The target was a CarD-like/TRCF RNAP-interacting domain-containing protein from Actinomycetes.

Target sequence: MQFTTGKLVIHPHHGPATVQETITRTVGGVEREYVSLLVHRSDLTVSVPADTAEEVGIRAPLSVEQLQEIVEILQAPSLPFEKQWSRRMKDQQERLLLGDLKVTAGVVRDLQRRELDGGLSPAEKDLFKKACGPLLGEFVEALGMTDESAEELLVTAVSGQDVTLPPDLARAS

Starting 64-residue minibinder: LKEELFEMKEASTDAFLPILKAIKALTEKSSSKKTKKRLEILGAKVYKRFISVANAFEKLIQEQ

Co-folded model of the target and the binder:
């Protein structure tokens, strides 16, 4: 991946960030190229080595096609219900730990449907909030949606209704 | 101190990254669905620890 000034990237912990500059630093007697990132949701600037940035999880935002796959997962039937509460919570937590938006979308879908069907426990509500953030953030940043529109899209897709994604901002320009 | 903290953040990354790569390679080689899932969870746990350590250093660097 090329890190040009102004490029939007997704940091695995900090979320969406904009490439500010590339600088050379000497660390431990070795010169190394670094990328400076401005994190959108804070005033934080973080530096990462250019040569390992992708390996540590920095990536481009998902395309419209990839987000359509996420929508299809949201619309799909729920996974089989694990009746044992502690096993269910552990499984959902482990799935979210993977950091894979396709997996996260399945967790969000199933928890949303349970909320509508009979409600979530306090622990499940906390898990749902943690799962929703990265998912909604991707729609917002990749497609230029408002937070409210992304939330509405989520609810609509989980109900099984058709949704239309806005055009990819990168493709539309 | 700021430079020393930055060097420690880099050393942390250099220590974690080979471990993460090794776990990923073992995950890809595994033919067992159970073993693949367990290796994926292990990799995710190690990754979370790496990010936590890196962020702690970043906060200290920003305070300098």
């Amino acid at each position: 991946m090329q890190f040009t000034t102004g490029k939007l990237v997704i940091h695995p912990h900090h979320g969406p960030a904009t490439v500010q500059e590339t600088i050379t630093r000497t660390v431990g007697g070795v010169e190394r190229e670094y990328v400076s990132l401005l994190v959108h949701r804070s005033d934080l600037t973080v530096s990462v080595p250019a040569d390992t940035a992708e390996e540590v999880g920095i990536r481009a935002p998902l395309s419209v096609e990839q987000l359509q796959e996420i929508v299809e997962i949201l619309q799909a039937p729920s996974l089989p219900f694990e009746k044992q509460w502690s096993r269910r919570m552990k499984d959902q937590q482990e799935r979210l730990l993977l950091g894979d938006l396709k997996v996260t979308a399945g967790v969000v879908r199933d928890l949303q449907r349970r909320e509508l069907d009979g409600g979530l426990s306090p622990a499940e509500k906390d898990l749902f909030k943690k799962a929703c953030g990265p998912l909604l953030g991707e729609f917002v940043e990749a497609l230029g949606m408002t937070d409210e529109s992304a939330e509405e899209l989520l609810v609509t897709a989980v109900s099984g209704q058709d949704v239309t994604l806005p055009p990819d901002l990168a493709r539309a320009s | 101190l700021k430079e020393e903290l930055f060097e420690m953040k880099e050393a942390s990354t250099d220590a974690f990254l080979p471990i993460l790569k090794a776990i990923k390679a073992l995950t890809e080689k595994s033919s067992s669905k159970k073993t693949k899932k367990r290796l994926e969870i292990l990799g995710a746990k190690v990754y979370k620890r790496f990010i936590s350590v890196a962020n702690a250093f970043e906060k200290l660097i920003q305070e300098q």

Every structure and every effect on binding described here was a computational prediction, not a measurement.

## Mutant 1: position 47

Carrying phenylalanine in place of Tyr47, the binder was predicted to bind about as well as the starting design, which remained the running best. On the binder's second helix, tyrosine had touched the target's Pro12 and Val56 and hydrogen-bonded to the Val56 backbone. Phenylalanine, lacking the hydroxyl, kept only the packing against Val56, so the hydrogen bond seemed to add little here.

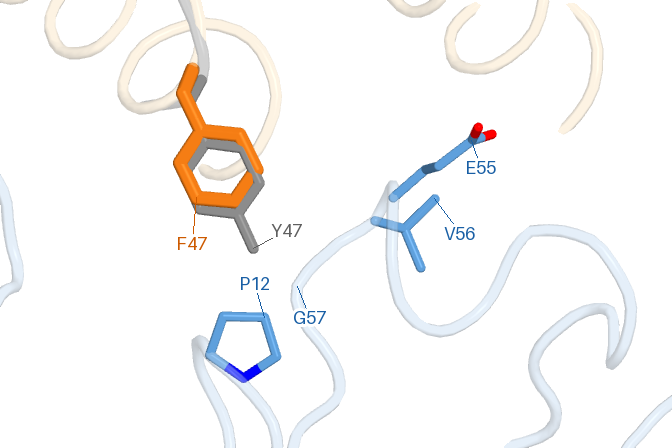
Phenylalanine (orange) in place of Tyr47 (gray), with the target's Pro12, Glu55, Val56 and Gly57 in blue. The close-ups each come from a single predicted structure, whose polar contacts are dashed; only those that persist from model to model count as bonds in the text.

## Mutant 2: position 44

Basically, isoleucine in place of Ala44 pushed predicted binding downward. This second-helix alanine had rested against the target's Leu97 and Leu98, whereas the mutant could not be placed reliably on the target. The space there was probably too tight for a larger, branched side chain, even a hydrophobic one. Alanine stayed.

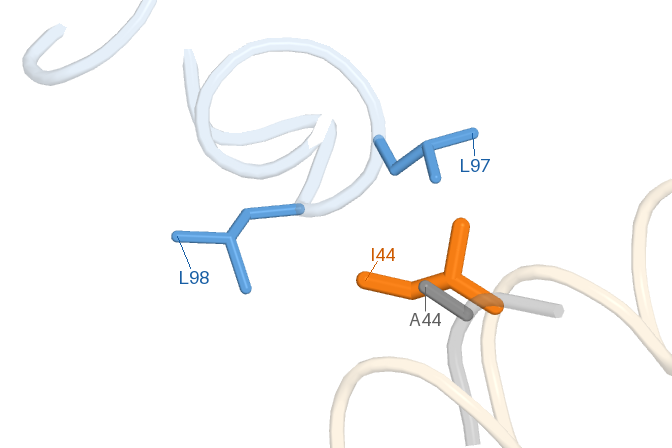
Isoleucine in place of Ala44, beside the target's Leu97 and Leu98.

## Mutant 3: positions 7 and 21

According to the prediction, the mutant with proline in place of Glu7 and leucine in place of Lys21 bound worse than the running best. On the binder's first helix, Glu7 had touched target Val27, and Lys21 had formed a salt bridge with target Glu55. The mutant's position on the target was uncertain. Proline can disrupt a helix and leucine cannot pair with a charge, so either change could have been responsible. Neither was kept.

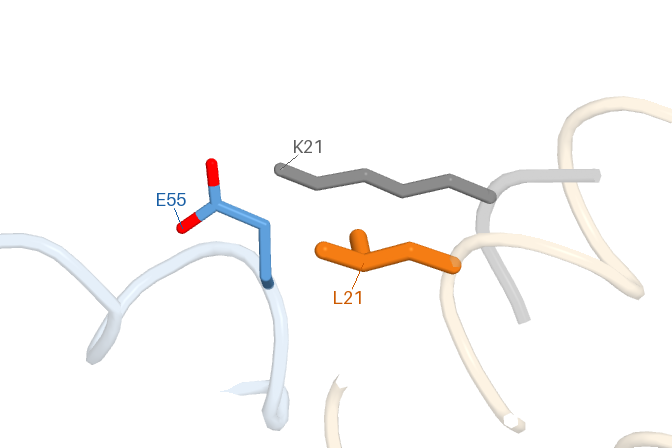
Leucine in place of Lys21, with the target's Glu55.

## Mutant 4: positions 10 and 21

Carrying threonine in place of Glu10 and arginine in place of Lys21, the binder was expected to bind far more strongly, and it became the running best. On the first helix, Thr10 retained the contact with target Val27 and the hydrogen bond to target Tyr34, while giving up glutamate's packing against that ring and its salt bridge to target Arg32. Arg21 preserved the packing and salt bridge with target Glu55. Elsewhere, binder Phe6 reached target Ser47, and binder Tyr47 left target Pro12.

The compact threonine may have let the helix settle better, or arginine's broad charged group may have suited Glu55. The two effects could not be separated.

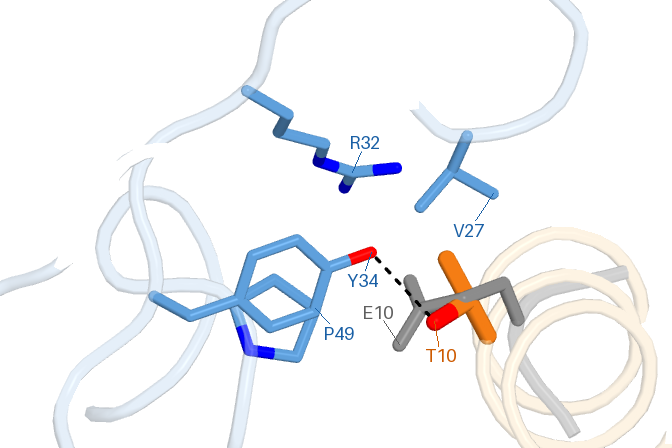
Threonine in place of Glu10, among the target's Val27, Arg32, Tyr34 and Pro49.

## Mutant 5: positions 13 and 50

Together, leucine in place of Thr13 and methionine in place of Phe50 pushed computed binding upward, and both were carried forward. On the first helix, threonine had only grazed the target's Thr52 and Val56, but leucine packed against Val56. On the second helix, phenylalanine had leaned on that same valine, which methionine merely brushed. Binder Leu17 also lost touch with Val56, and binder Arg21 stopped packing against target Glu55, though their salt bridge held. Leu13 may have taken over the covering of Val56, but neither change was tested alone.

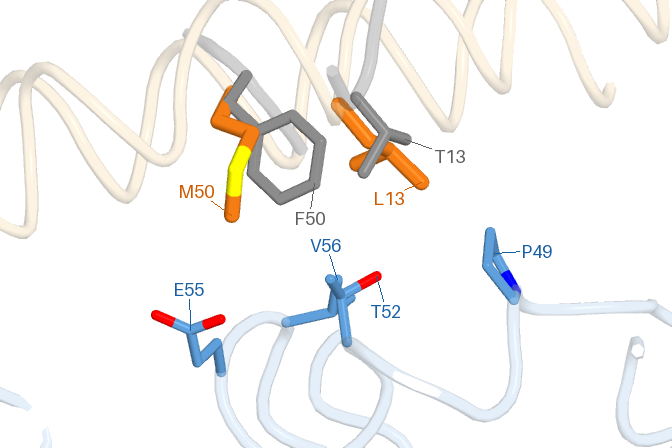
Leucine in place of Thr13 and methionine in place of Phe50, with the target's Pro49, Thr52, Glu55 and Val56.

## Mutant 6: positions 17 and 58

According to the prediction, the mutant with serine in place of Leu17 and phenylalanine in place of Glu58 bound far worse than the running best. Leu17, on the first helix, had covered the target's Thr52 and Glu55, while Glu58, on the second, had lain against target Val46. No dependable arrangement of the complex emerged. Serine may have left a gap, or the phenylalanine ring may have crowded its surroundings. Both were dropped.

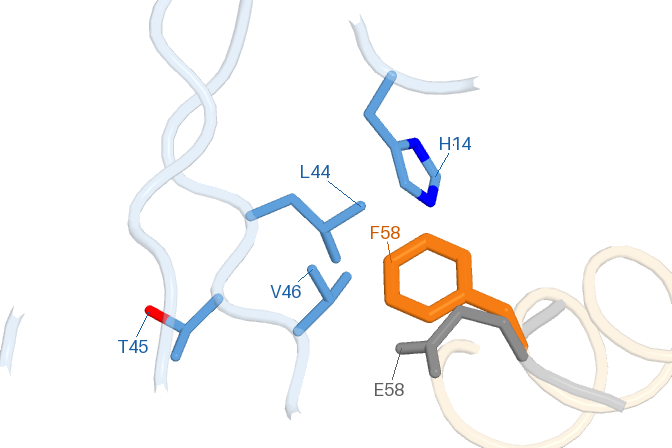
Phenylalanine in place of Glu58, laid onto the earlier design's pose, with the target's His14, Leu44, Thr45 and Val46.

## Mutant 7: positions 3 and 14

Carrying aspartate in place of Glu3 and asparagine in place of Asp14, the binder was predicted to be far weaker than the running best and was set aside. Of these first-helix residues, Glu3 had made no lasting contact, whereas Asp14 had formed a salt bridge with target Arg32. The mutant's placement was too uncertain to assign contacts. Losing the charge pair may have hurt, as may aspartate's lower tendency to form helices.

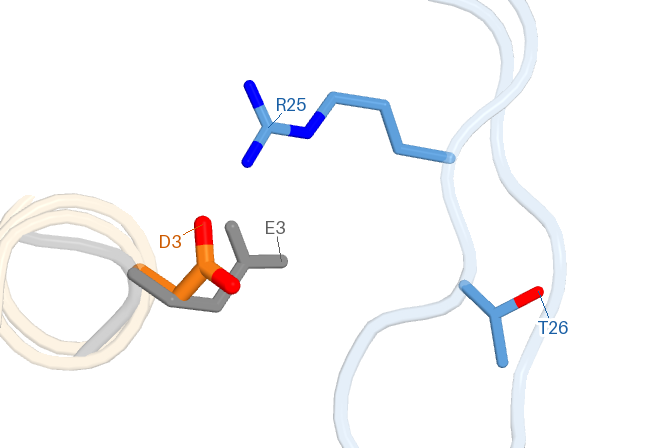
Aspartate in place of Glu3, overlaid on the earlier design's pose, with the target's Arg25 and Thr26.

## Mutant 8: positions 14 and 55

Basically, asparagine in place of Asp14 and valine in place of Asn55 left predicted binding about where it was, so the running best stood. Asn14 replaced the salt bridge to target Arg32 with a hydrogen bond. On the second helix, Val55 kept asparagine's packing against target His13 but lost its hydrogen bond. Binder Leu13 and Glu58 gained contacts with target Pro49 and His14, respectively, and binder Ile51 left target Pro12. The changes could each have been neutral, or they could have cancelled.

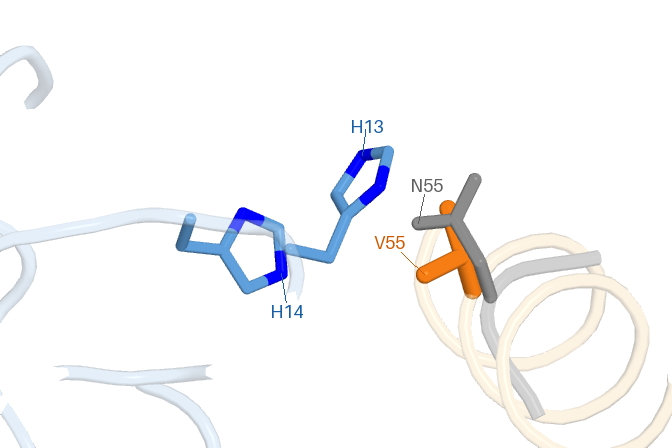
Valine in place of Asn55, beside the target's His13 and His14.

## Mutant 9: positions 17 and 55

As modelled, the mutant with histidine in place of Leu17 and glutamate in place of Asn55 bound far worse than the running best and was discarded. Leucine had lain across the target's Thr52 and Glu55, and asparagine had hydrogen-bonded to target His13; the new contacts could not be established. As in mutant 6, a polar residue at binder position 17 accompanied a large drop. That suggested a need for hydrophobic bulk there, although both mutants carried a second change.

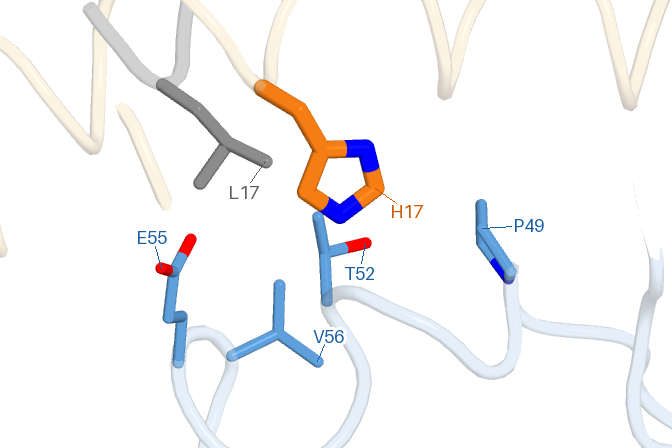
Histidine in place of Leu17, with the target's Pro49, Thr52, Glu55 and Val56.

## Mutant 10: position 55

Carrying only valine in place of Asn55, the binder was expected to bind more strongly, and it became the running best. Valine again packed against target His13 without the hydrogen bond, and binder Glu58 gained a hydrogen bond to target His14. A nonpolar surface may have suited the His13 ring while letting Glu58 engage next door. Mutant 8 differed only by having asparagine at position 14, which implied that losing Asp14 had offset valine's benefit.

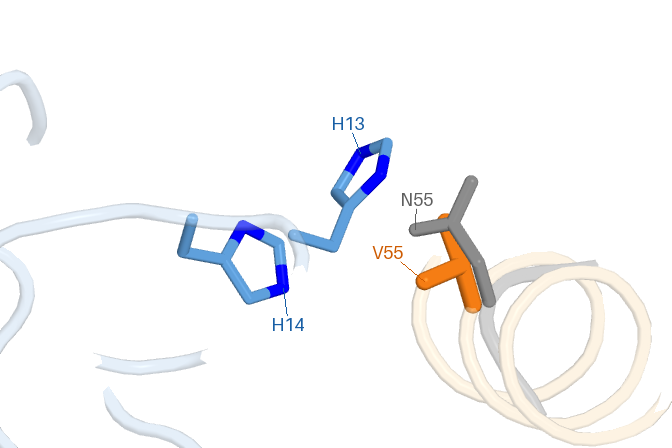
Valine in place of Asn55, with the target's His13 and His14.

## Mutant 11: positions 13 and 17

In short, glutamate in place of Leu13 and valine in place of Leu17 pushed computed binding downward, and both leucines stayed. Glu13 still touched target Val56, but the shorter Val17 reached only target Glu55, losing Thr52. Binder Tyr47 traded its packing and hydrogen bond at Val56 for contact with target Gly57, while binder Met50 moved against Val56. A charge beside this hydrophobic residue, thinner packing at position 17, or both probably accounted for the decline.

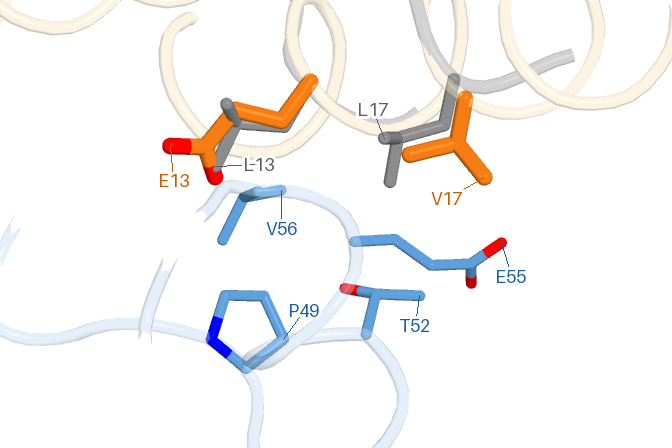
Glutamate in place of Leu13 and valine in place of Leu17, facing the target's Pro49, Thr52, Glu55 and Val56.

## Mutant 12: positions 37 and 51

According to the prediction, the mutant with asparagine in place of Lys37 and arginine in place of Ile51 bound far worse than the running best. Both changes lay on the second helix. Lysine had formed salt bridges with the target's Asp91 and Glu94, whereas asparagine found no stable partner. Arg51 touched target Pro12 as isoleucine had, but brought a charge to a nonpolar ring. Either change could have been costly. Binder Glu58 also left target Val46, and new contacts from binder Leu17 and Met50 to target Val56 apparently did not compensate. The mutant was dropped.

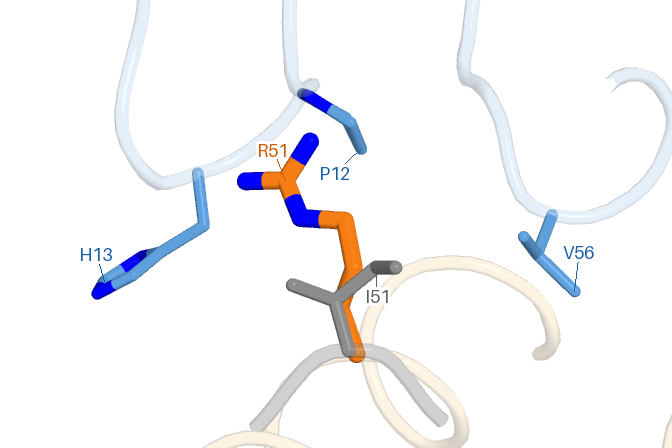
Arginine in place of Ile51, with the target's Pro12, His13 and Val56.

## Mutant 13: positions 45 and 58

Carrying arginine in place of Lys45 and aspartate in place of Glu58, the binder had much the same predicted affinity as the running best, which was retained. On the second helix, Arg45 kept the packing against target Leu97, and Asp58 kept the hydrogen bond to target His14 and the contact with target Val46. Unchanged charges and partners plausibly explained the tolerance.

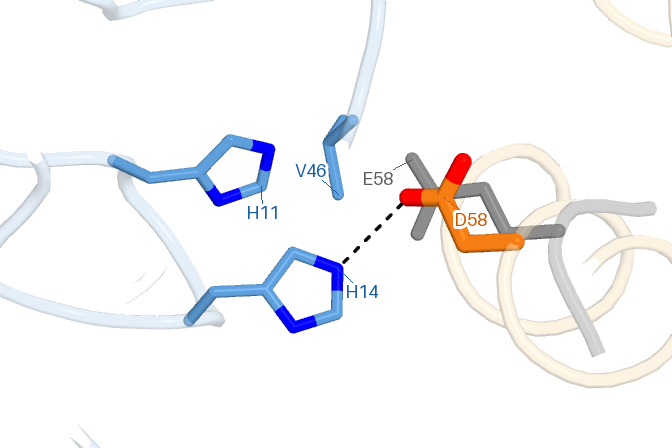
Aspartate in place of Glu58, near the target's His11, His14 and Val46.

## Mutant 14: positions 13 and 21

Basically, glutamate in place of Leu13 and glutamine in place of Arg21 lowered modelled binding, and neither was adopted. Glu13 again set a charge against target Val56, and Gln21 reduced the salt bridge with target Glu55 to a hydrogen bond. Binder Leu17 and Met50 both gained contact with Val56. The shared decline of mutants 11 and 14 cast suspicion on Glu13, though the lost charge pair could also have mattered.

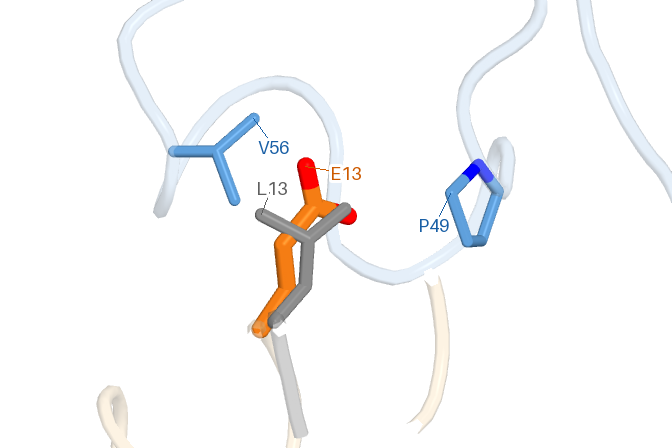
Glutamate in place of Leu13, beside the target's Pro49 and Val56.

## Mutant 15: positions 48 and 50

In the prediction, the mutant with leucine in place of Lys48 and phenylalanine in place of Met50 bound far worse than the running best and was not kept. On the second helix, Leu48 touched target Leu97 as lysine had, and Phe50 regained its packing against target Val56. Binder Leu13 and Arg21 added packing with target Pro49 and Glu55, respectively, while binder Ala44 lost target Leu98. These contacts did not explain so large a drop.

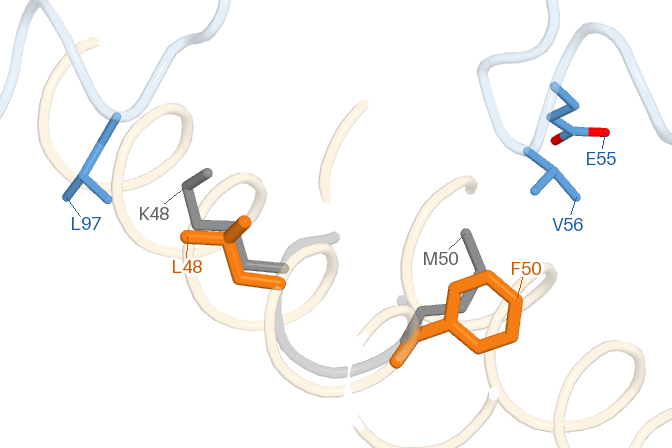
Leucine in place of Lys48 and phenylalanine in place of Met50, with the target's Glu55, Val56 and Leu97.

## Mutant 16: positions 7 and 14

Carrying tryptophan in place of Glu7 and glutamate in place of Asp14, the binder was predicted to be weaker than the running best, which stayed unchanged. Trp7 kept the contact with target Val27 and extended to target Gly28, while Glu14 preserved the salt bridge to target Arg32. The contacts offered no clear cause, although either larger side chain might have disturbed the seating of the first helix.

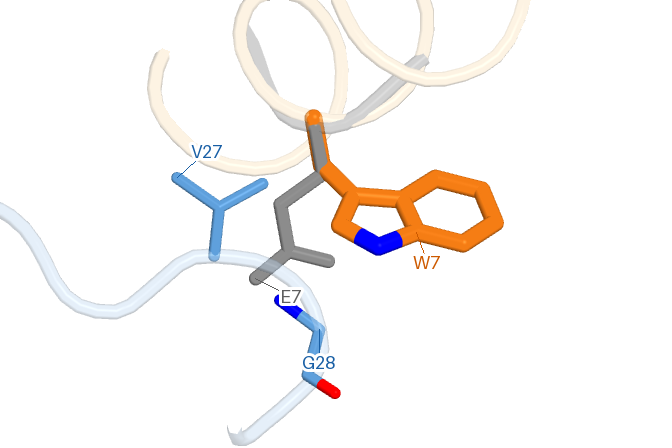
Tryptophan in place of Glu7, beside the target's Val27 and Gly28.

## The overall best

Mutant 10 was the overall best, with a confidently modelled interface and far better predicted binding than the start. Its accumulated changes gave it Thr10, Leu13, Arg21, Met50 and Val55.

Final sequence: LKEELFEMKTASLDAFLPILRAIKALTEKSSSKKTKKRLEILGAKVYKRMISVAVAFEKLIQEQ

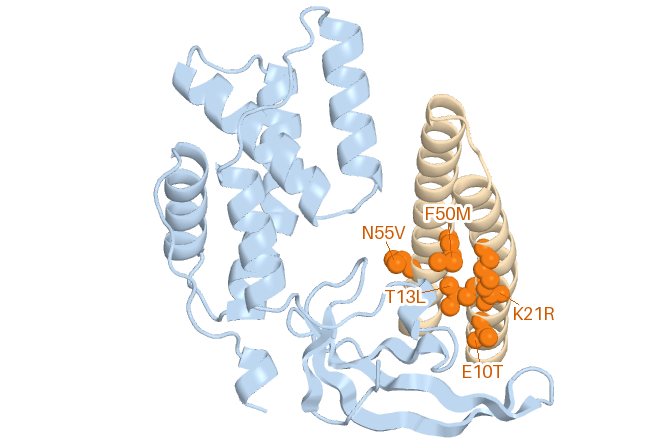
The final complex, with the target pale blue, the binder pale orange and side chains that differ from the start as orange spheres.

## What the predictions favored

On the first helix, the predictions favored a design with Phe6 and a compact Thr10 against the target's Val27 and Tyr34, and leucines at 13 and 17 over the target's Val56 and Thr52. Charge pairs flanked this packing, joining binder Asp14 to target Arg32 and binder Arg21 to target Glu55.

On the second helix, they favored a positive Lys37 facing target Asp91 and Glu94, a small Ala44 against target Leu97 and Leu98, and nonpolar Ile51 and Val55 against target Pro12 and His13. Binder position 47 accepted tyrosine or phenylalanine, and positions 45 and 58 tolerated changes that preserved charge.

The predictions argued against extra bulk at binder position 44. From paired changes, and so less certainly, they also argued against polar or shorter residues at 17, charges at 13 or 51, neutral residues at the salt bridges, proline in the first helix, and replacing Lys48 and Met50 together.